Designing a minibinder against an SRPBCC domain-containing protein

The surface covered by the binder was a broad stretch of β-strands and adjoining loops on an SRPBCC domain-containing protein from a Chloroflexota bacterium. It was rich in arginine, with acidic residues and small hydrophobic patches in between. The binder, 84 residues long, lay across it with four helices. All structures and outcomes here came from computational models, and none was checked by experiment.

Target sequence: MADRRSIIVEQTYVIAAQPEAVFDALVDQGLLSECLVPLQRLRLTPGSGGRIGFRDPELGPAIGRIGEYDRGVRLTWRMVQNWPSVLSFDFFREEDGGCRVDVIQSGFGALRGERQDIDQAFADRWEAWMNAIKERLEA

Starting binder, which served as the first lead: MTPIPRIETDEELDRLMEAQRRLVEESGDAMEEAYEYVREHGSTPEERMELGYEFIREHGTEAEQRVAERRRHSFLERKAREEQ

Co-folded model of the target and the binder:
């Protein structure tokens, strides 16, 4: 029996925008500030090794580093503090010119406390967030 | 990169990342460990994908392995299209 199981959030979205545009949205401080409700004081420095930080009214302050930064291909955020996890975004060009983006949040091994529904809580958040970004890019 | 917020200095962030790294080592979380491994040893998206896949295959749970397999499959499909 496995002694520890990782919590994994895995979702897929299709957006009628080029992979590069979807990628750029996920490193755009202004757009993320408007779409990632209710996160507050979101700050982001794009590029590999850049920073992302915000205050989550439910979970508290969070900060992280952008790791992999391959425009239109792959993006990762490694988050610490109250969001101890790794987020990865893989971007795939659709035949019609759109983008499939796979969102994976994992690496919750440093998460403390009794968090029995964290996967569903984050899944609901990413669904709302990615749909907000989709609406902005498709408008 | 000249941020003003107190948490965005590289030195402060590095301390927080190191503290979390120690907690991850205690938990044995393969996904978090793979993240560091591929960044240290892979220089291209292809290399990092294969390194991460192999790391998760060796150390991950069944759920982590299935996610890594789906990711690898999608990545190889993209690469095959680009080479045609």
């Amino acid at each position: 029996m496995a002694d520890r199981r990782s919590i994994i959030v895995e979702q897929t979205y299709v957006i009628a925008a080029q992979p590069e545009a979807v990628f750029d949205a996920l490193v755009d401080q202004g757009l993320l500030s408007e779409c990632l409700v209710p996160l507050q004081r979101l700050r982001l420095t794009p590029g590999s090794g850049g920073r992302i930080g915000f205050r989550d009214p439910e979970l508290g302050p969070a900060i992280g580093r952008i790791g992999e930064y391959d425009r239109g291909v792959r993006l990762t955020w490694r988050m610490v503090q109250n969001w101890p996890s790794v987020l990865s975004f893989d971007f795939f060009r659709e035949e019609d010119g759109g983008c499939r983006v796979d969102v994976i949040q994992s690496g919750f091994g440093a998460l403390r406390g009794e968090r029995q529904d964290i996967d569903q809580a984050f899944a609901d958040r990413w669904e709302a967030w990615m749909n907000a970004i989709k609406e902005r890019l498709e408008a | 990169m000249t941020p003003i917020p107190r948490i965005e200095t590289d030195e402060e962030l590095d301390r927080l990342m190191e503290a979390q790294r120690r907690l991850v080592e205690e938990s044995g979380d393969a996904m978090e460990e793979a993240y560091e491994y591929v960044r240290e040893h892979g220089s291209t998206p292809e290399e990092r994908m294969e390194l991460g896949y192999e790391f998760i295959r060796e150390h991950g749970t069944e759920a982590e392995q299935r996610v890594a397999e789906r990711r690898r499959h999608s990545f190889l499909e993209r690469k095959a299209r680009e080479e045609q």

Variant 1. L16T left predicted binding about the same. In helix 1, the binder's Leu16 had packed against the target's Gln81, whereas the smaller, more polar threonine touched Val80. Binder Ile7 picked up the Gln81 contact, which may have compensated. The starting design remained the current lead.

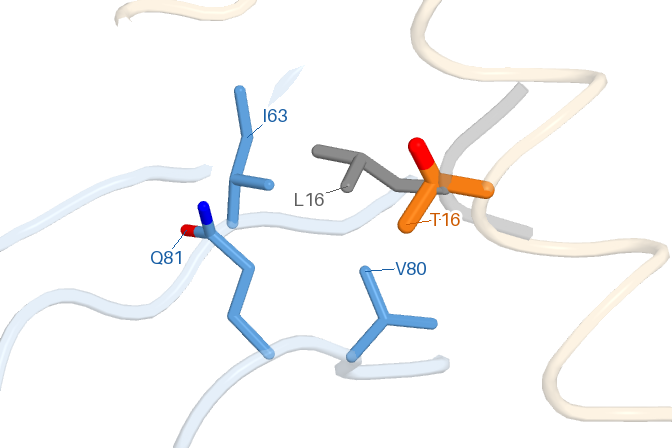
L16T near target Ile63, Val80 and Gln81, with the old side chain in gray, the new one in orange and target residues in blue. In every panel, a dashed line is a polar contact in that particular model; a bond that most other predictions lack is treated as absent in the text.

Variant 2. V67Y was predicted to be harmful. The binder's Val67, in helix 4, had nestled against target Ile8, Glu10 and Ile104. With tyrosine there, the model could not place the binder reliably, so new contacts could not be read. The ring was probably too large for the space, and the substitution was dropped.

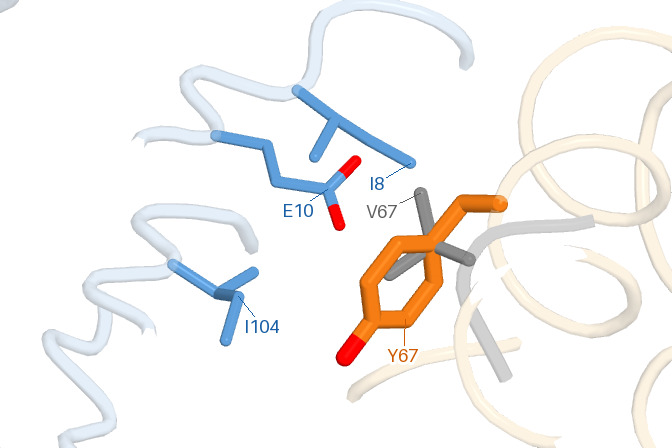
V67Y with target Ile8, Glu10 and Ile104.

Variant 3. With M31F, predicted affinity decreased. Binder Met31, in helix 2, had rested on the target's Ser106; phenylalanine kept that contact and also reached Ile8. However, binder Leu23 and Ser27 came away from target Ala110 and Gly109. This particular ring may have fitted at the expense of nearby loop packing. The lead was unchanged.

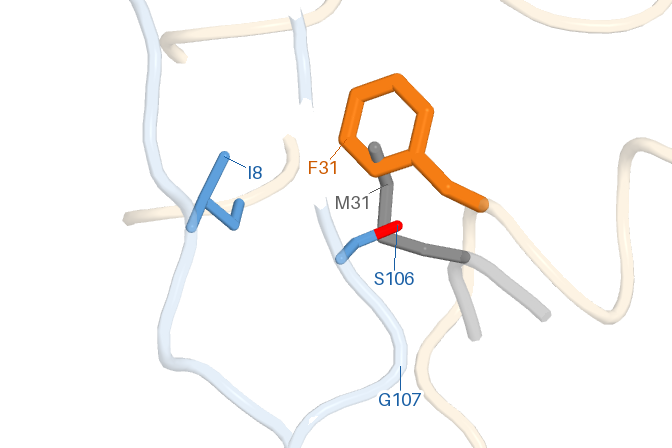
M31F with target Ile8, Ser106 and Gly107.

Variant 4. R78Q made the modelled interaction much stronger. The binder's Arg78, in helix 4, had packed on target Phe92 and hydrogen-bonded to the backbone of Phe91. Glutamine kept the packing and bonded to the backbone of Arg93 instead. A neutral side chain plausibly suited this spot because it could form a hydrogen bond without bringing positive charge toward target Arg93 and Arg100. This variant became the current lead.

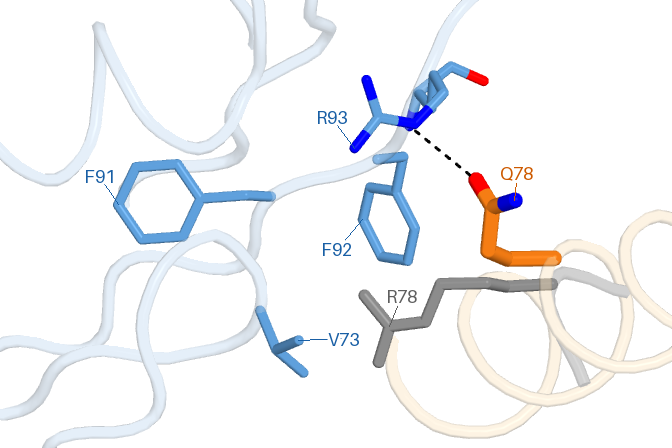
R78Q with target Val73, Phe91, Phe92 and Arg93.

Variant 5. V67I scored below the current lead. Isoleucine touched the same target residues as valine, Ile8, Glu10 and Ile104, but hydrogen bonds to target Arg5, Arg51 and Arg93 disappeared elsewhere. Together with the tyrosine result, this suggested a snug site where even one extra carbon could disturb the binder's seating. Valine was retained.

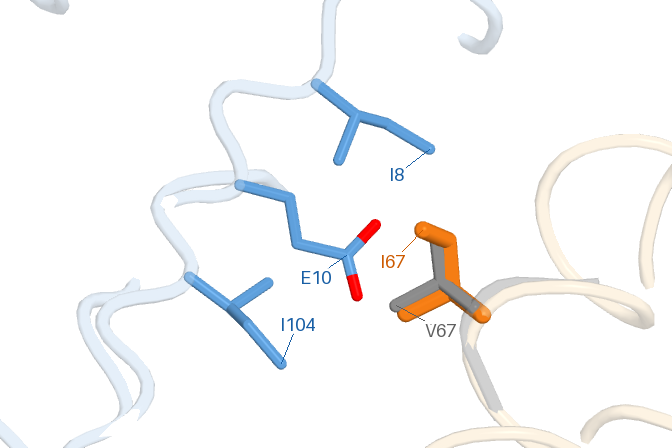
V67I with target Ile8, Glu10 and Ile104.

Variant 6. I7V was predicted to be harmless but brought no gain. In the binder's N-terminal loop, both residues packed on target Ile63 and made a backbone hydrogen bond to Arg51. Such a bond does not require a particular side chain, and valine apparently supplied enough hydrophobic surface. The lead kept isoleucine.

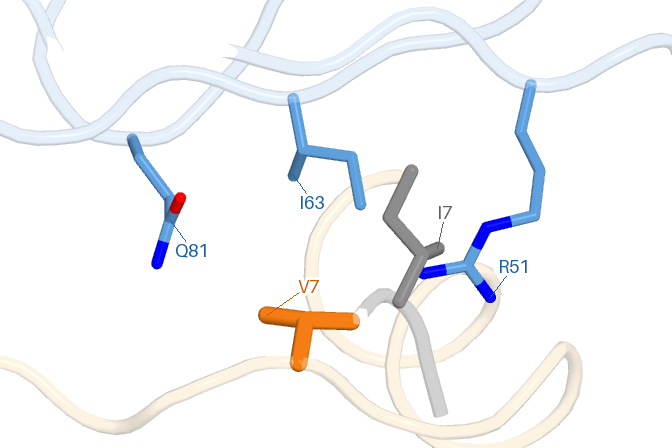
I7V with target Arg51, Ile63 and Gln81, the old binder laid onto the new pose.

Variant 7. Under D29Y/S74K, predicted affinity hardly moved. The binder's loop residue Asp29 had hydrogen-bonded to the backbone of target Phe108 and Gly109; tyrosine bonded to that of Gly107 instead. In helix 4, Lys74 traded serine's hydrogen bond with target Arg100 for a salt bridge with Asp102, while still packing on Phe92. The substitutions may each have been neutral or may have offset one another. Neither was kept.

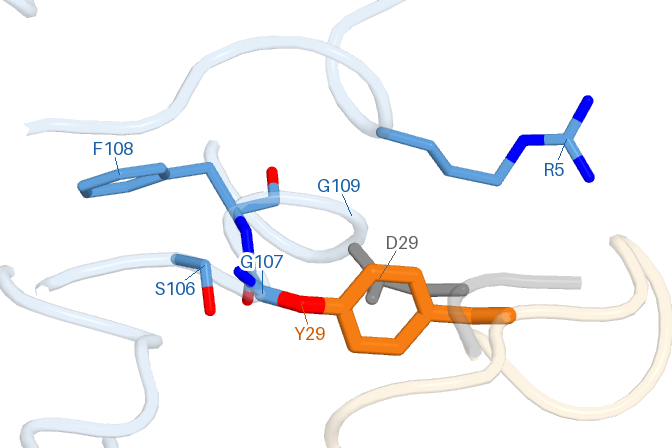
D29Y with target Arg5, Gly107, Phe108 and Gly109.

Variant 8. L13I scored level with the current lead. At this helix 1 position, leucine and isoleucine both lay against target Arg51, Ile63 and Arg65. Arginine has a nonpolar stalk beneath its charged tip, so this patch could plausibly accept either hydrophobic isomer. Leucine stayed.

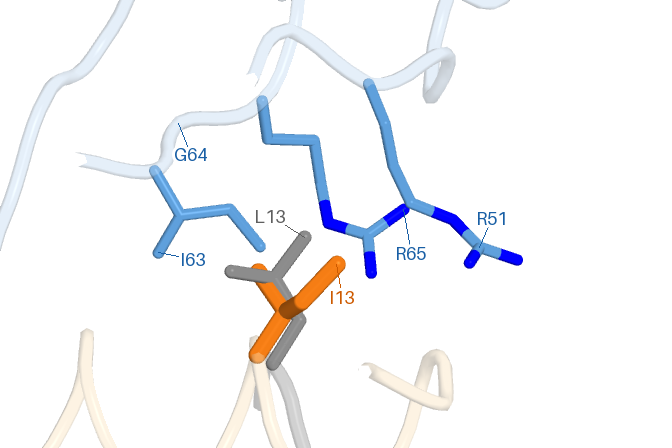
L13I with target Arg51, Ile63, Gly64 and Arg65.

Variant 9. Predicted binding was stronger with Y35W. The binder's Tyr35, in helix 2, had packed on target Gly67, Arg78 and Val86 and hydrogen-bonded to the backbone of Arg65 and Gly67. Tryptophan kept that packing, extended it to Arg65 and Trp77, and exchanged the old hydrogen bonds for one to Thr76. Glycine leaves room on a strand surface, and the broad indole probably filled it better. This variant took over as the current lead.

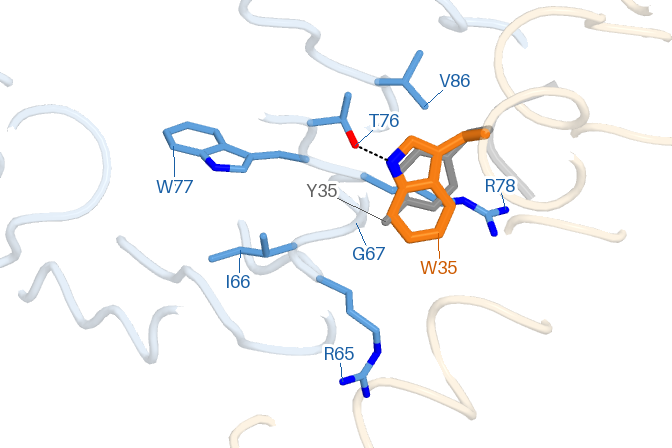
Y35W with target Arg65, Gly67, Thr76, Trp77, Arg78 and Val86.

Variant 10. M31W/E32D was predicted to be helpful. In helix 2, Met31 had touched only target Ser106, whereas tryptophan spread across Val86, Ile104, Ser106 and Gly107. The shorter Asp32 kept the salt bridge to target Arg78 but gave up glutamate's packing on Val86 and Gly107. Aspartate may thus have made room for the indole, which lay differently from the earlier phenylalanine, but neither substitution could be credited alone. Both entered the current lead.

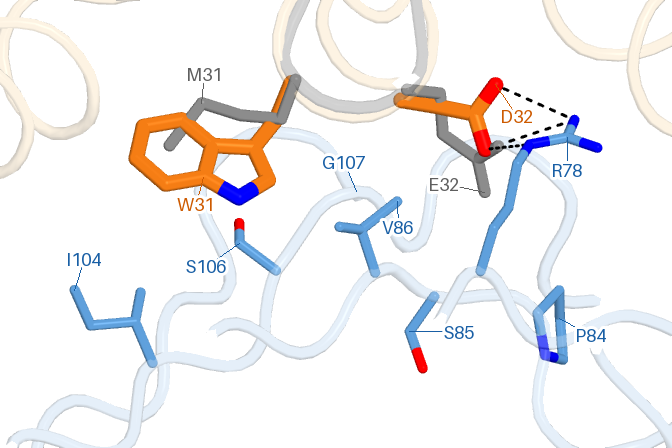
M31W/E32D with target Arg78, Val86, Ile104, Ser106 and Gly107.

Variant 11. L13E/V67F sharply decreased predicted affinity. Binder Glu13 formed salt bridges with target Arg43 and Arg51 but abandoned leucine's packing on Ile63, Gly64 and Arg65, and binder Asp10 lost its salt bridge to Arg65. Phe67 touched the same residues as valine, although earlier enlargements there had fared poorly. Lost hydrophobic packing, crowding or both could have been responsible. The pair was discarded.

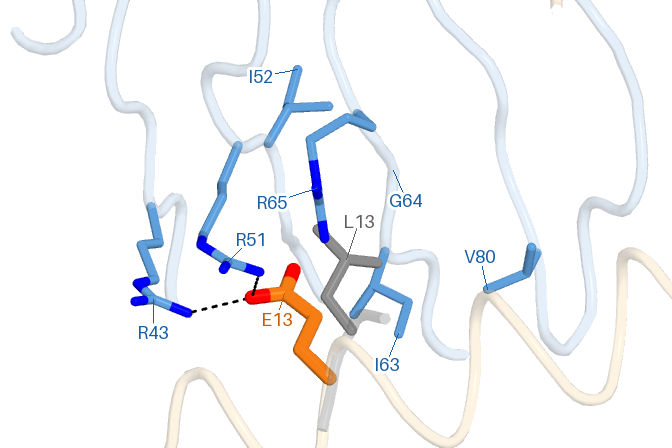
L13E with target Arg43, Arg51, Ile63, Gly64 and Arg65.

Variant 12. The modelled interaction was essentially unchanged by I7L/T61S. Binder Leu7 stayed on target Ile63 and touched Arg51 in place of Gln81, again suggesting tolerance for similar aliphatic residues. Binder Thr61, in a loop, had made no consistent contact, and serine only grazed target Arg5. Neither substitution was carried forward.

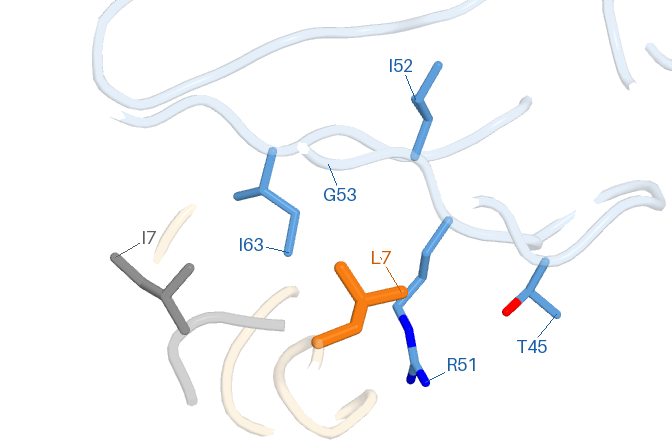
I7L with target Arg51, Gly53 and Ile63, the old binder laid onto the new pose.

Variant 13. R48M left predicted binding far weaker. From helix 3, the binder's Arg48 had formed salt bridges with target Glu68 and Asp70, despite lying near Arg74. Uncharged methionine found no lasting partner, the binder shifted, and helix 1 lost contacts with target Gly64, Arg78 and Gln81. The acidic pair appeared to anchor the whole pose through this arginine, which was retained.

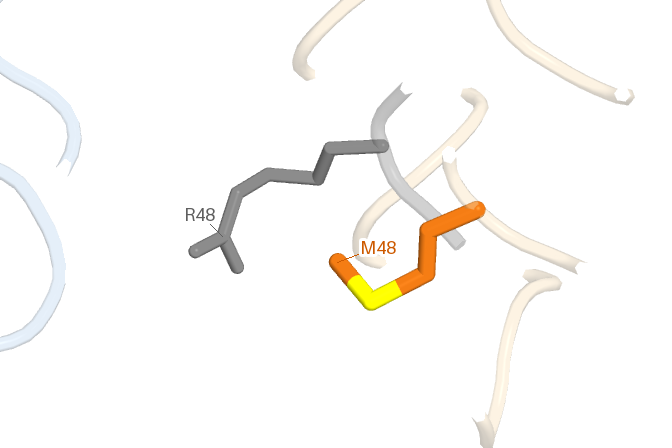
R48M, with the old binder laid onto the new pose.

Variant 14. D32E/R39D scored far below the current lead. In helix 2, the restored Glu32 still paired with target Arg78, but Asp39 lost arginine's contact with Gly67. Binder Trp35 also lost its packing on Arg65 and its hydrogen bond to Thr76. Aspartate may have been repelled by target Glu68, or the longer glutamate may have crowded binder Trp31; the variant could not separate these effects. The lead stood.

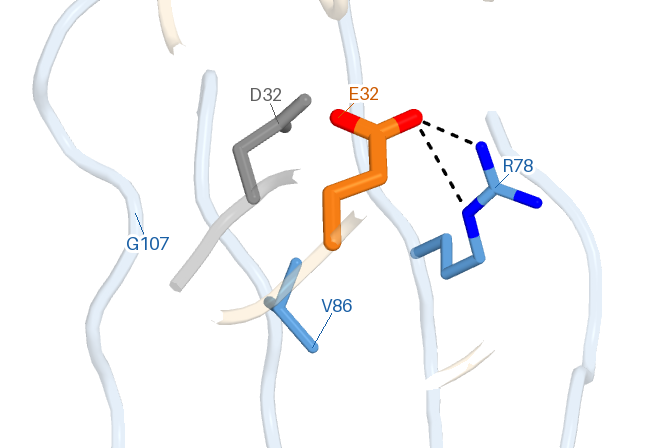
D32E with target Arg78, Val86 and Gly107.

Variant 15. R6Q made no appreciable difference to predicted affinity. Arg6, in the binder's N-terminal loop, had sat near the like charges of target Arg41 and Arg43. Glutamine merely brushed these and Arg55. Any repulsion had probably been weak at this loosely contacting edge, and the substitution was not adopted.

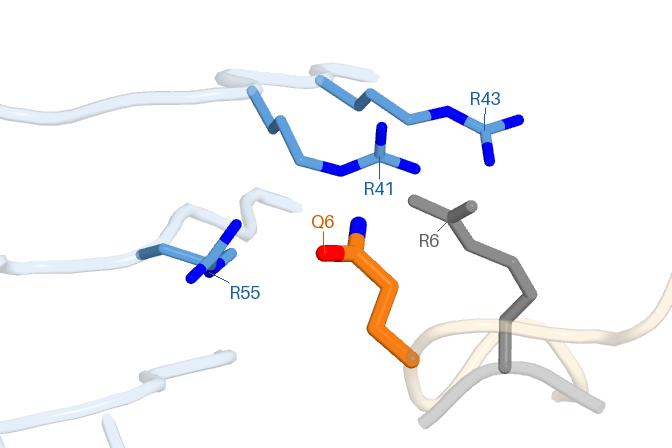
R6Q with target Arg41, Arg43 and Arg55.

Variant 16. R39K was predicted to be neutral. Lysine rested on target Gly67 just as the binder's arginine had, so either long, positive side chain seemed adequate at this helix 2 position. Arginine remained in the lead.

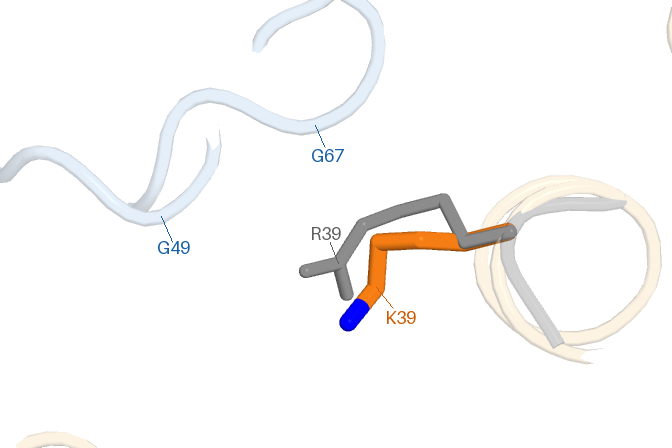
R39K with target Gly49 and Gly67.

Variant 17. With F75L, the modelled interaction became much weaker. Binder Phe75, in helix 4, had only skimmed target Val73, Arg74 and Phe92, and leucine skimmed Phe92 alone. Such faint contacts did not explain the drop. Binder Asp29, Trp31 and Trp35 each lost a contact, so the ring may have supported the binder's own helix arrangement. Phenylalanine was kept.

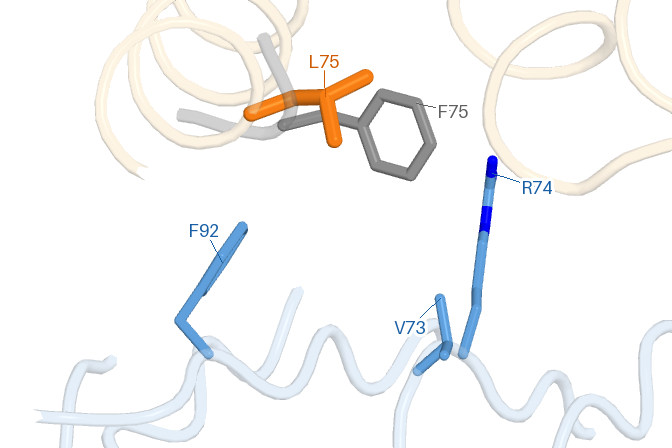
F75L with target Val73, Arg74 and Phe92.

The best design overall was variant 10, carrying M31W/E32D/Y35W/R78Q. Its predicted binding was far stronger than that of the starting design, and its interface was modelled with confidence.

Final sequence: MTPIPRIETDEELDRLMEAQRRLVEESGDAWDEAWEYVREHGSTPEERMELGYEFIREHGTEAEQRVAERRRHSFLEQKAREEQ

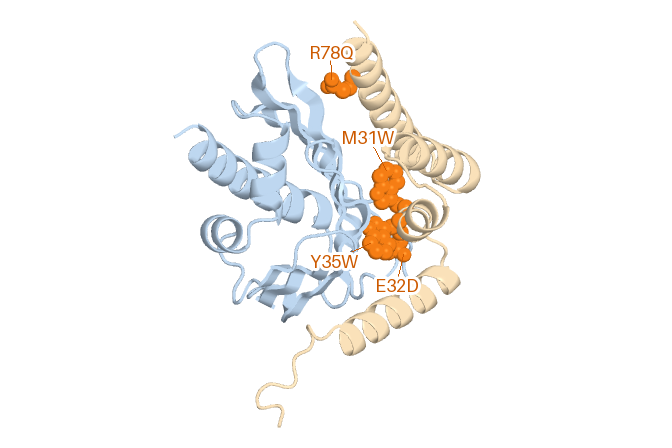
The final complex, with the target in pale blue, the binder in pale orange and side chains that differ from the start as orange spheres.

For this target, the predictions favored broad aromatic packing from helix 2: tryptophan at binder position 35 over target Gly67 and Arg78, and tryptophan at 31 over Val86 and Ile104, the latter tested only together with Asp32. They also favored a positive residue at 48 against target Glu68 and Asp70, neutral glutamine at 78 beside Phe92 and Arg93, small valine at 67, and phenylalanine at 75. Leucine or isoleucine served at 13, and arginine or lysine at 39. Binder Asp10, Asp14, Met17 and Gln20 held helix 1 against the target in the final model, though they were never varied. Positions 6, 7 and 16 tolerated the changes tried.

The predictions argued against enlarging binder position 67, placing phenylalanine at 31, removing the charge at 48 or replacing the ring at 75 with leucine. Acidic residues at 13 and 39 were also suspect, although each appeared only in a double substitution. Even on this arginine-rich surface, the models favored charges matched to their immediate neighbors over negative charge in general.